The target was sporulation initiation phosphotransferase F from Bacilli, a response regulator in the phosphorelay that triggers spore formation. The starting nanobody was modelled against a site formed by two helices and the loops that follow them. All structures and binding effects described here were computed predictions, and experiments might show otherwise.

Target sequence: MKGKVLIVDDQFGIRILLNEVLQKEGYDTYQAANGVHALEIVTKYSPDLVLLDMKIPGMDGIEILKRMKVIDPDIRVIIMTAYGELDMIQEAKELGALTHFAKPFDIDDIRAAVKKYIPISTN

Starting nanobody: DVQLQASGGGSVQAGGSLRLSCVASQNISKFLALGWYRQVPGSQRERVALIFLVIIGYAGSVEGRFTISRDNAKNSIYLQMNNLKPEDSAVYYCRAAGDGDYWGQGTQVTVSS

This is the structural model for those sequences.
């Protein structure tokens, strides 16, 4: 198994698209439509990488990112934002987000970023 | 600041049990996350067990054999380790996190076949 990736996005089509792309690449994938479910998955299953949509209605994306780091200090997070969210992007980077993507995004760029940032066991 | 003191490690034969304890210098009820991690030299550390608010998670390799618990009155976090295997040998670290991230000094667990 290449690793465990959690996809957090309220839009069903985006979750399914990313899930299919990443499963085809050989990753174990998890999906959450909201932050509460995302935190449960991080606690129970310890994903290696999270794709976190910061623009889920009713969700404070920065707070969810903070809590993910509390749960797992080594967790890797890539955020997804709307174009022009410069202050949110900067705050997320200060909290340890690896990089960001604005929607609409290129699937090939997501595939490449996941491959780049997901940890590889060298035991 | 918060000090965490881990103890209870030792040597045991496969199939045996150990109970790890971690005593905090402050009230542990204020932390969002309390957990146990382990590390073998030359490897990345591994999360073993975690309490996050009311949610408990375990590494797949220890699920059903290990139990994390807490005692707020004693400011203590525990890890009950049953049916130990040689693969469980490592230094075990306790952690408390929330508005800060604190780690114990570690306690060695050695399981012989």

Residues were numbered sequentially along each chain, without an antibody scheme. Initially, the binder's CDR2 covered target Leu39, Glu40, Thr43, Lys44 and Ile71, while CDR1 touched target Val70. Binder Tyr37, Arg47 and Arg95 hydrogen-bonded to the target backbone, and binder Arg45 formed a salt bridge with target Asp74.

Trial 1 made R95G in CDR3, where the arginine had hydrogen-bonded to the backbone of target Val70 and Ile71 and rested against Pro73. With glycine in place, the binder was predicted to bind far worse. No reliable pose emerged, probably because glycine had no side chain to reach the backbone carbonyls at the helix end.

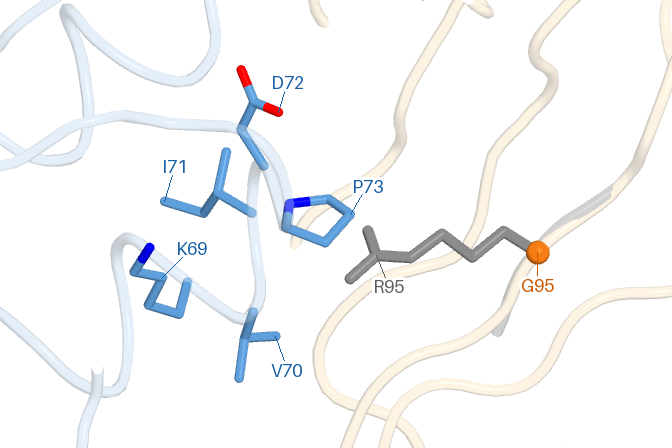
R95G overlaid on the earlier pose near target Val70, Ile71 and Pro73, with the old side chain gray, the new residue orange and the target blue. Here and below, any dashes link polar atoms that lie close in one sampled model; a bond that most other predictions lack is treated as absent in the text.

Trial 2 introduced D99E at a CDR3 position with no stable target contact. Grafting it onto the starting design left the predicted grip about unchanged. Glutamate likewise found no partner, consistent with a charge-preserving edit outside the interface.

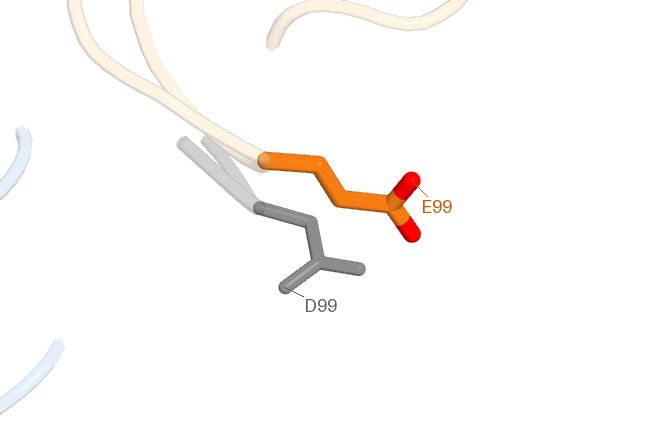
D99E, with no target residue close enough to draw.

Trial 3 combined F52Y+I55T+I56T in CDR2. Binder Phe52 had lain against target Leu39, Thr43 and Ile71, and binder Ile55 against target Glu40, Thr43 and Lys44; binder Ile56 had only grazed the latter two. In the presence of these edits, modelled binding appeared enhanced, and all were kept. Tyrosine preserved the ring's contacts, binder Thr55 released target Glu40, the other threonine stayed peripheral, and binder Leu50 gained contact with target Thr43. Threonines may have suited this polar edge, but no single edit could be credited.

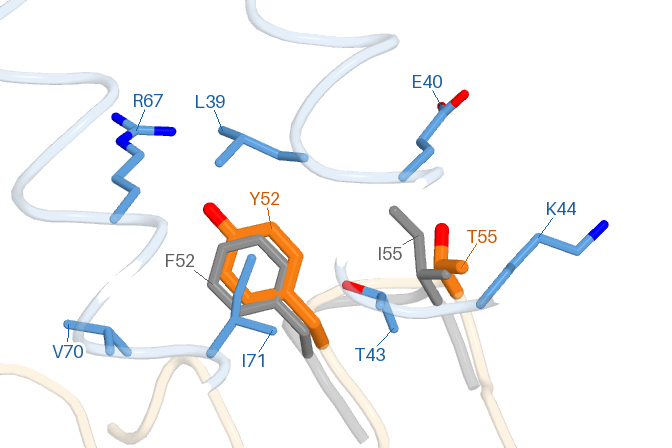
F52Y+I55T beside target Leu39, Glu40, Thr43, Lys44 and Ile71.

Trial 4 tested L50M+Y58D+A97M. In CDR2, Leu50 had contacted target Thr43 and Ile71, and binder Tyr58 had brushed target Lys44; CDR3 Ala97 had just reached target Val70. With these edits in place, predicted binding was far worse than for the best design so far. The binder could not be placed reliably, and the responsible edit remained unknown.

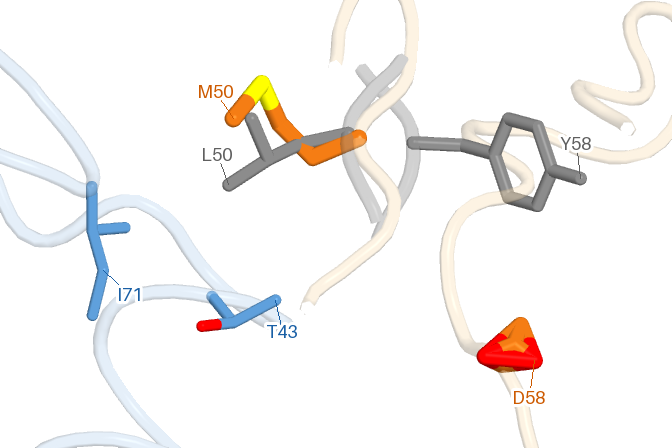
L50M+Y58D superimposed on the earlier pose, near target Thr43 and Ile71.

Trial 5 made V54T at a CDR2 position lacking any persistent target contact. Adding it improved the computed grip, and it was carried forward. Threonine made no lasting contact either, while binder Arg45 lost its salt bridge and binder Leu50 left target Thr43. The contacts did not explain the gain.

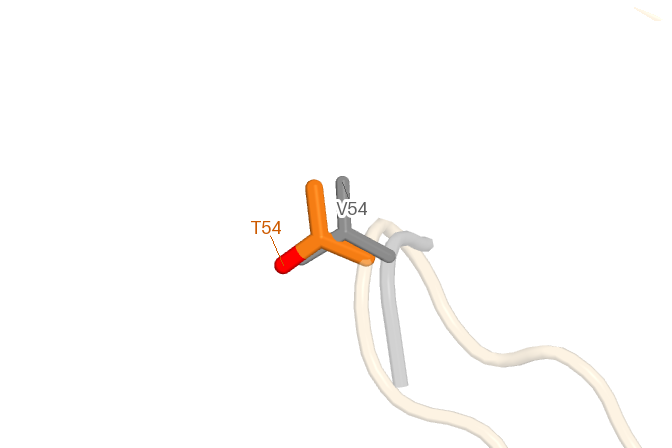
V54T, with no target residue within drawing range.

Trial 6 applied R95D to the binder arginine that engaged target Val70, Ile71 and Pro73. In its presence, predicted binding appeared greatly diminished. No dependable pose was found; aspartate, short and negatively charged, presumably could not donate the backbone hydrogen bonds.

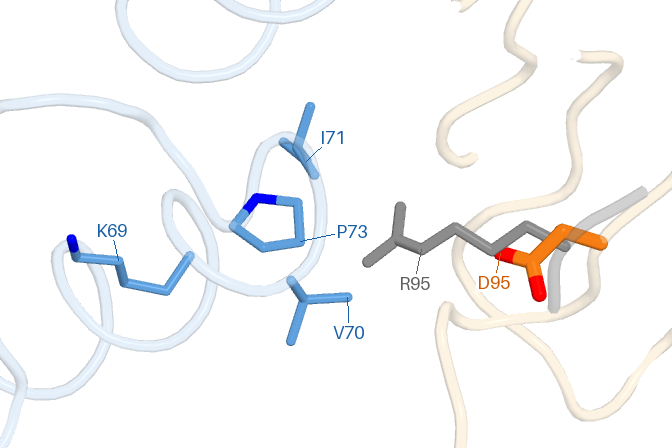
R95D beside target Lys69, Val70, Ile71 and Pro73.

Trial 7 made Y52L. The binder's tyrosine had covered target Leu39, Thr43 and Ile71 and by now also hydrogen-bonded to target Arg67. With leucine in place, the binder was expected to bind far worse. Its position became uncertain, suggesting that a branched aliphatic group could not replace the flat ring and its hydroxyl.

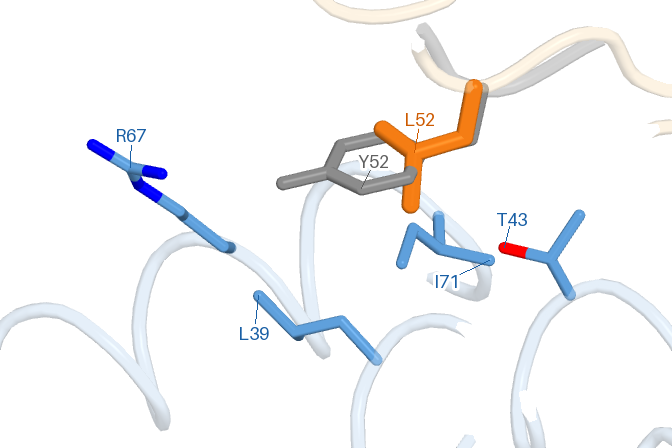
Y52L among target Leu39, Thr43, Arg67 and Ile71.

Trial 8 introduced R95Y, replacing the arginine bonded to the backbone of target Val70 and Ile71. Grafting it onto the best design so far sharply loosened the predicted grip. No convincing pose remained, perhaps because a rigid phenol could not reproduce the guanidinium group's hydrogen bonds.

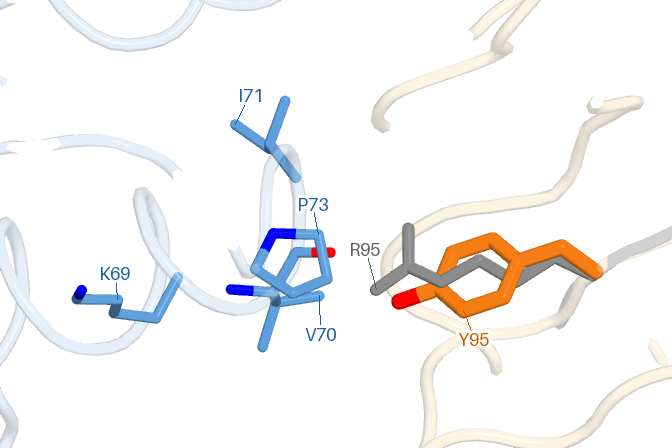
R95Y overlaid on the earlier pose, near target Val70, Ile71 and Pro73.

Trial 9 tested R95K on the same backbone-binding arginine. In its presence, modelled binding appeared essentially unaffected, and arginine was retained. Lysine only skimmed target Pro73, and binder Thr55 lost target Lys44. However, binder Arg47 gained a hydrogen bond to the target Ile71 backbone and binder Tyr52 settled against target Arg67, which may have compensated.

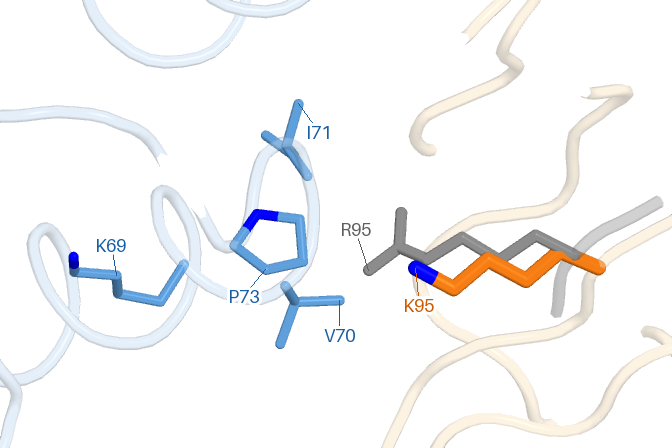
R95K beside target Lys69, Val70, Ile71 and Pro73.

Trial 10 combined Y52W+G57Q+A97T. Binder Tyr52 had engaged target Leu39, Thr43, Arg67 and Ile71; CDR2 Gly57 had lightly touched target Thr43 and Lys44, as binder Ala97 had target Val70. With these edits in place, predicted binding was far worse. The binder adopted a different pose, with the tryptophan on target Ile14, Leu17 and Phe105, the glutamine bonded to target Asp106 and the Ile107 backbone, and the threonine on target Gly13. The larger side chains may collectively have fitted the original site poorly.

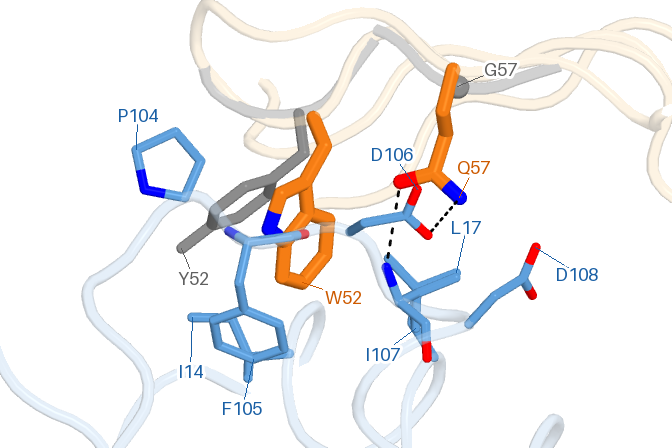
Y52W+G57Q near target Ile14, Leu17, Phe105, Asp106 and Ile107, with the earlier binder overlaid on the variant's pose.

Trial 11 made L50T, at a binder leucine then resting on target Ile71. Adding it tightened the predicted grip, and this became the best design so far. Threonine lay against target Thr43 instead. Binder Tyr37 and Arg95 gained backbone hydrogen bonds to target Ile71 and Lys69, respectively, and the salt bridge to target Asp74 returned. The smaller side chain possibly let its neighbours seat more closely.

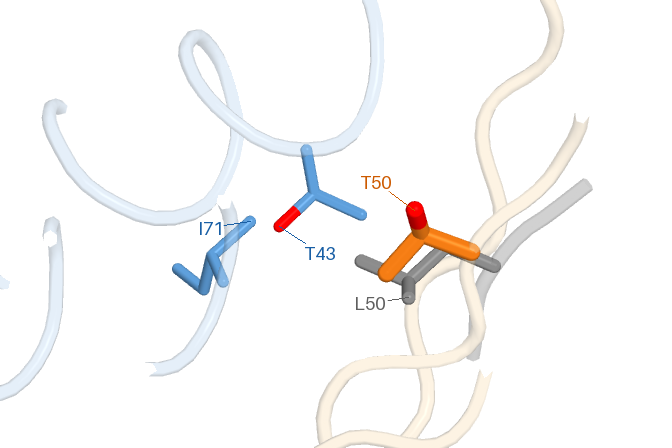
L50T near target Thr43 and Ile71.

Trial 12 repeated R95K, with the arginine now bonded to the backbone of target Lys69, Val70 and Ile71 and lying against Pro73. In its presence, computed binding appeared strongly diminished. Lysine kept only the Val70 bond; binder Ala33 lost contact with target Val70, and binder Arg45 lost its salt bridge. Although tolerated earlier, lysine apparently could not sustain this more extensive network.

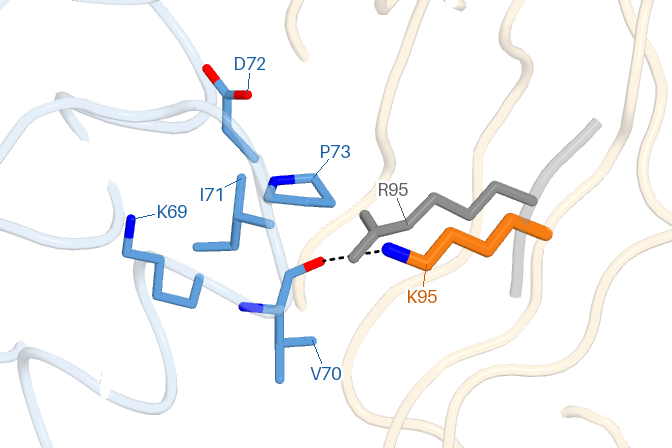
R95K alongside target Lys69 through Pro73.

Trial 13 tested L32V+Y52H+R95I. CDR1 Leu32 had grazed target Val70, binder Tyr52 had spanned the two target helices, and binder Arg95 had held the target backbone from Lys69 to Ile71. With these edits in place, the binder was predicted to bind far worse. It had no trustworthy pose. Losing the arginine was a plausible cause, though not isolated here.

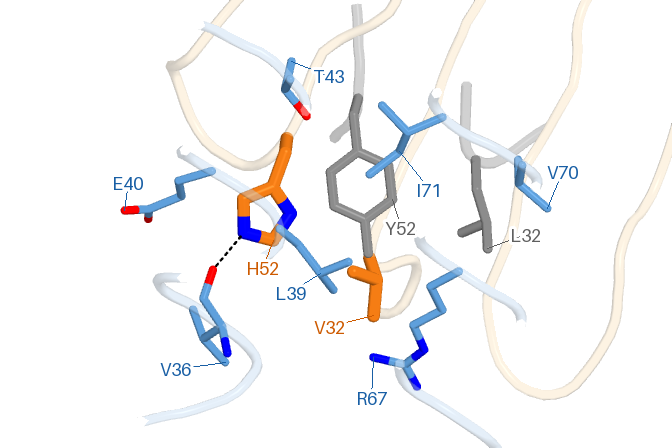
L32V+Y52H near target Leu39, Thr43, Arg67, Val70 and Ile71.

Trial 14 introduced A97I where the binder's alanine had made marginal contact with target Val70. Grafting it onto the best design so far greatly weakened the modelled grip. No reliable pose resulted, suggesting too little room for a bulky, branched side chain.

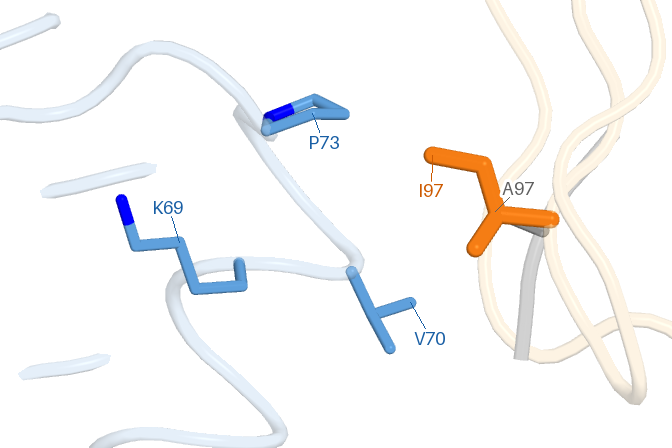
A97I beside target Lys69, Val70 and Pro73.

Trial 15 combined L32P+R95E+G98S. Binder Leu32 and CDR3 Gly98 had both brushed target Val70, while binder Arg95 had bonded to the backbone there. In the presence of these edits, predicted binding appeared much diminished. The pose was unresolved. Glutamate probably suited the carbonyls poorly, although proline or serine could also have disturbed the loops.

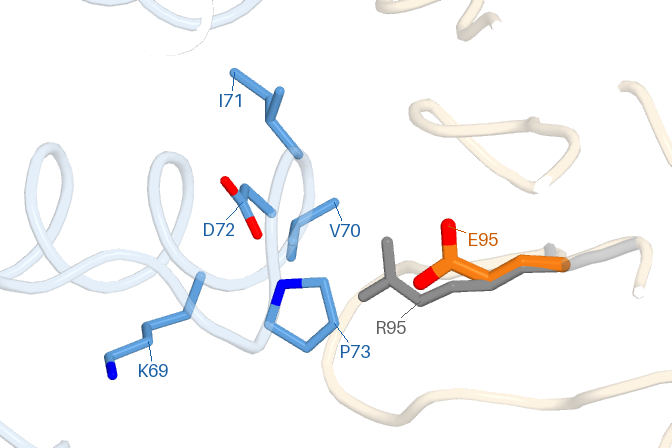
R95E superimposed on the earlier pose, alongside target Lys69 through Pro73.

Trial 16 made Y58E, where the binder's tyrosine had only just reached target Lys44. With glutamate in place, the binder was expected to bind about the same, and the edit was not kept. Contact with that lysine remained slight, with no salt bridge, suggesting that the position was too peripheral for the charge to help.

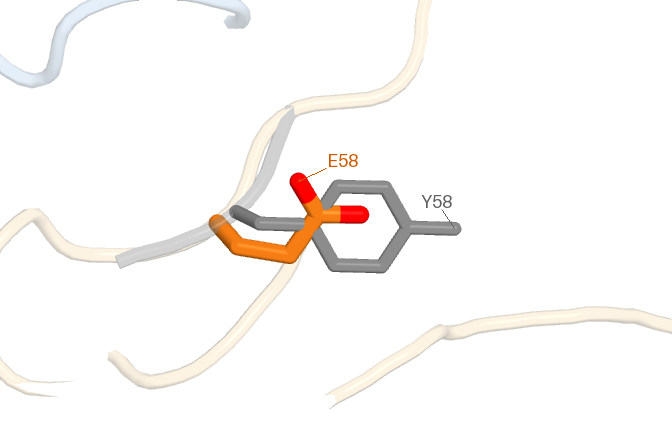
Y58E, with no target residue near enough to show.

The best design overall came from trial 11 and carried L50T+F52Y+V54T+I55T+I56T. It was predicted to bind far better than the starting nanobody, with a confidently modelled interface.

Final nanobody: DVQLQASGGGSVQAGGSLRLSCVASQNISKFLALGWYRQVPGSQRERVATIYLTTTGYAGSVEGRFTISRDNAKNSIYLQMNNLKPEDSAVYYCRAAGDGDYWGQGTQVTVSS

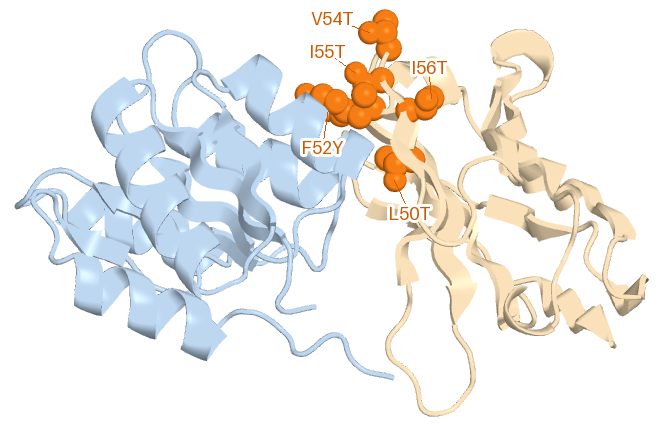
The final complex, with the target pale blue, the binder pale orange and side chains differing from the start as orange spheres.

Overall, the predictions favored a binder that offered hydrogen bonds to the target's exposed backbone and laid an aromatic ring across its helices. Binder Arg95 served the first role at target Lys69, Val70 and Ile71, and binder Tyr52 the second at target Leu39, Thr43 and Ile71, with a hydrogen bond to Arg67. The unedited framework supported them: Tyr37 and Trp103 met target Pro73, binder Arg45 paired with target Asp74, and binder Arg47 bonded to target Val42, Thr43 and Ser46. In CDR2, small, polar threonine was favored at positions 50 and 54, and at 55 and 56 as part of a combined edit. The predictions argued against replacing binder Arg95, even with lysine once its network had grown, and against leucine at binder position 52 or a bulky side chain at 97.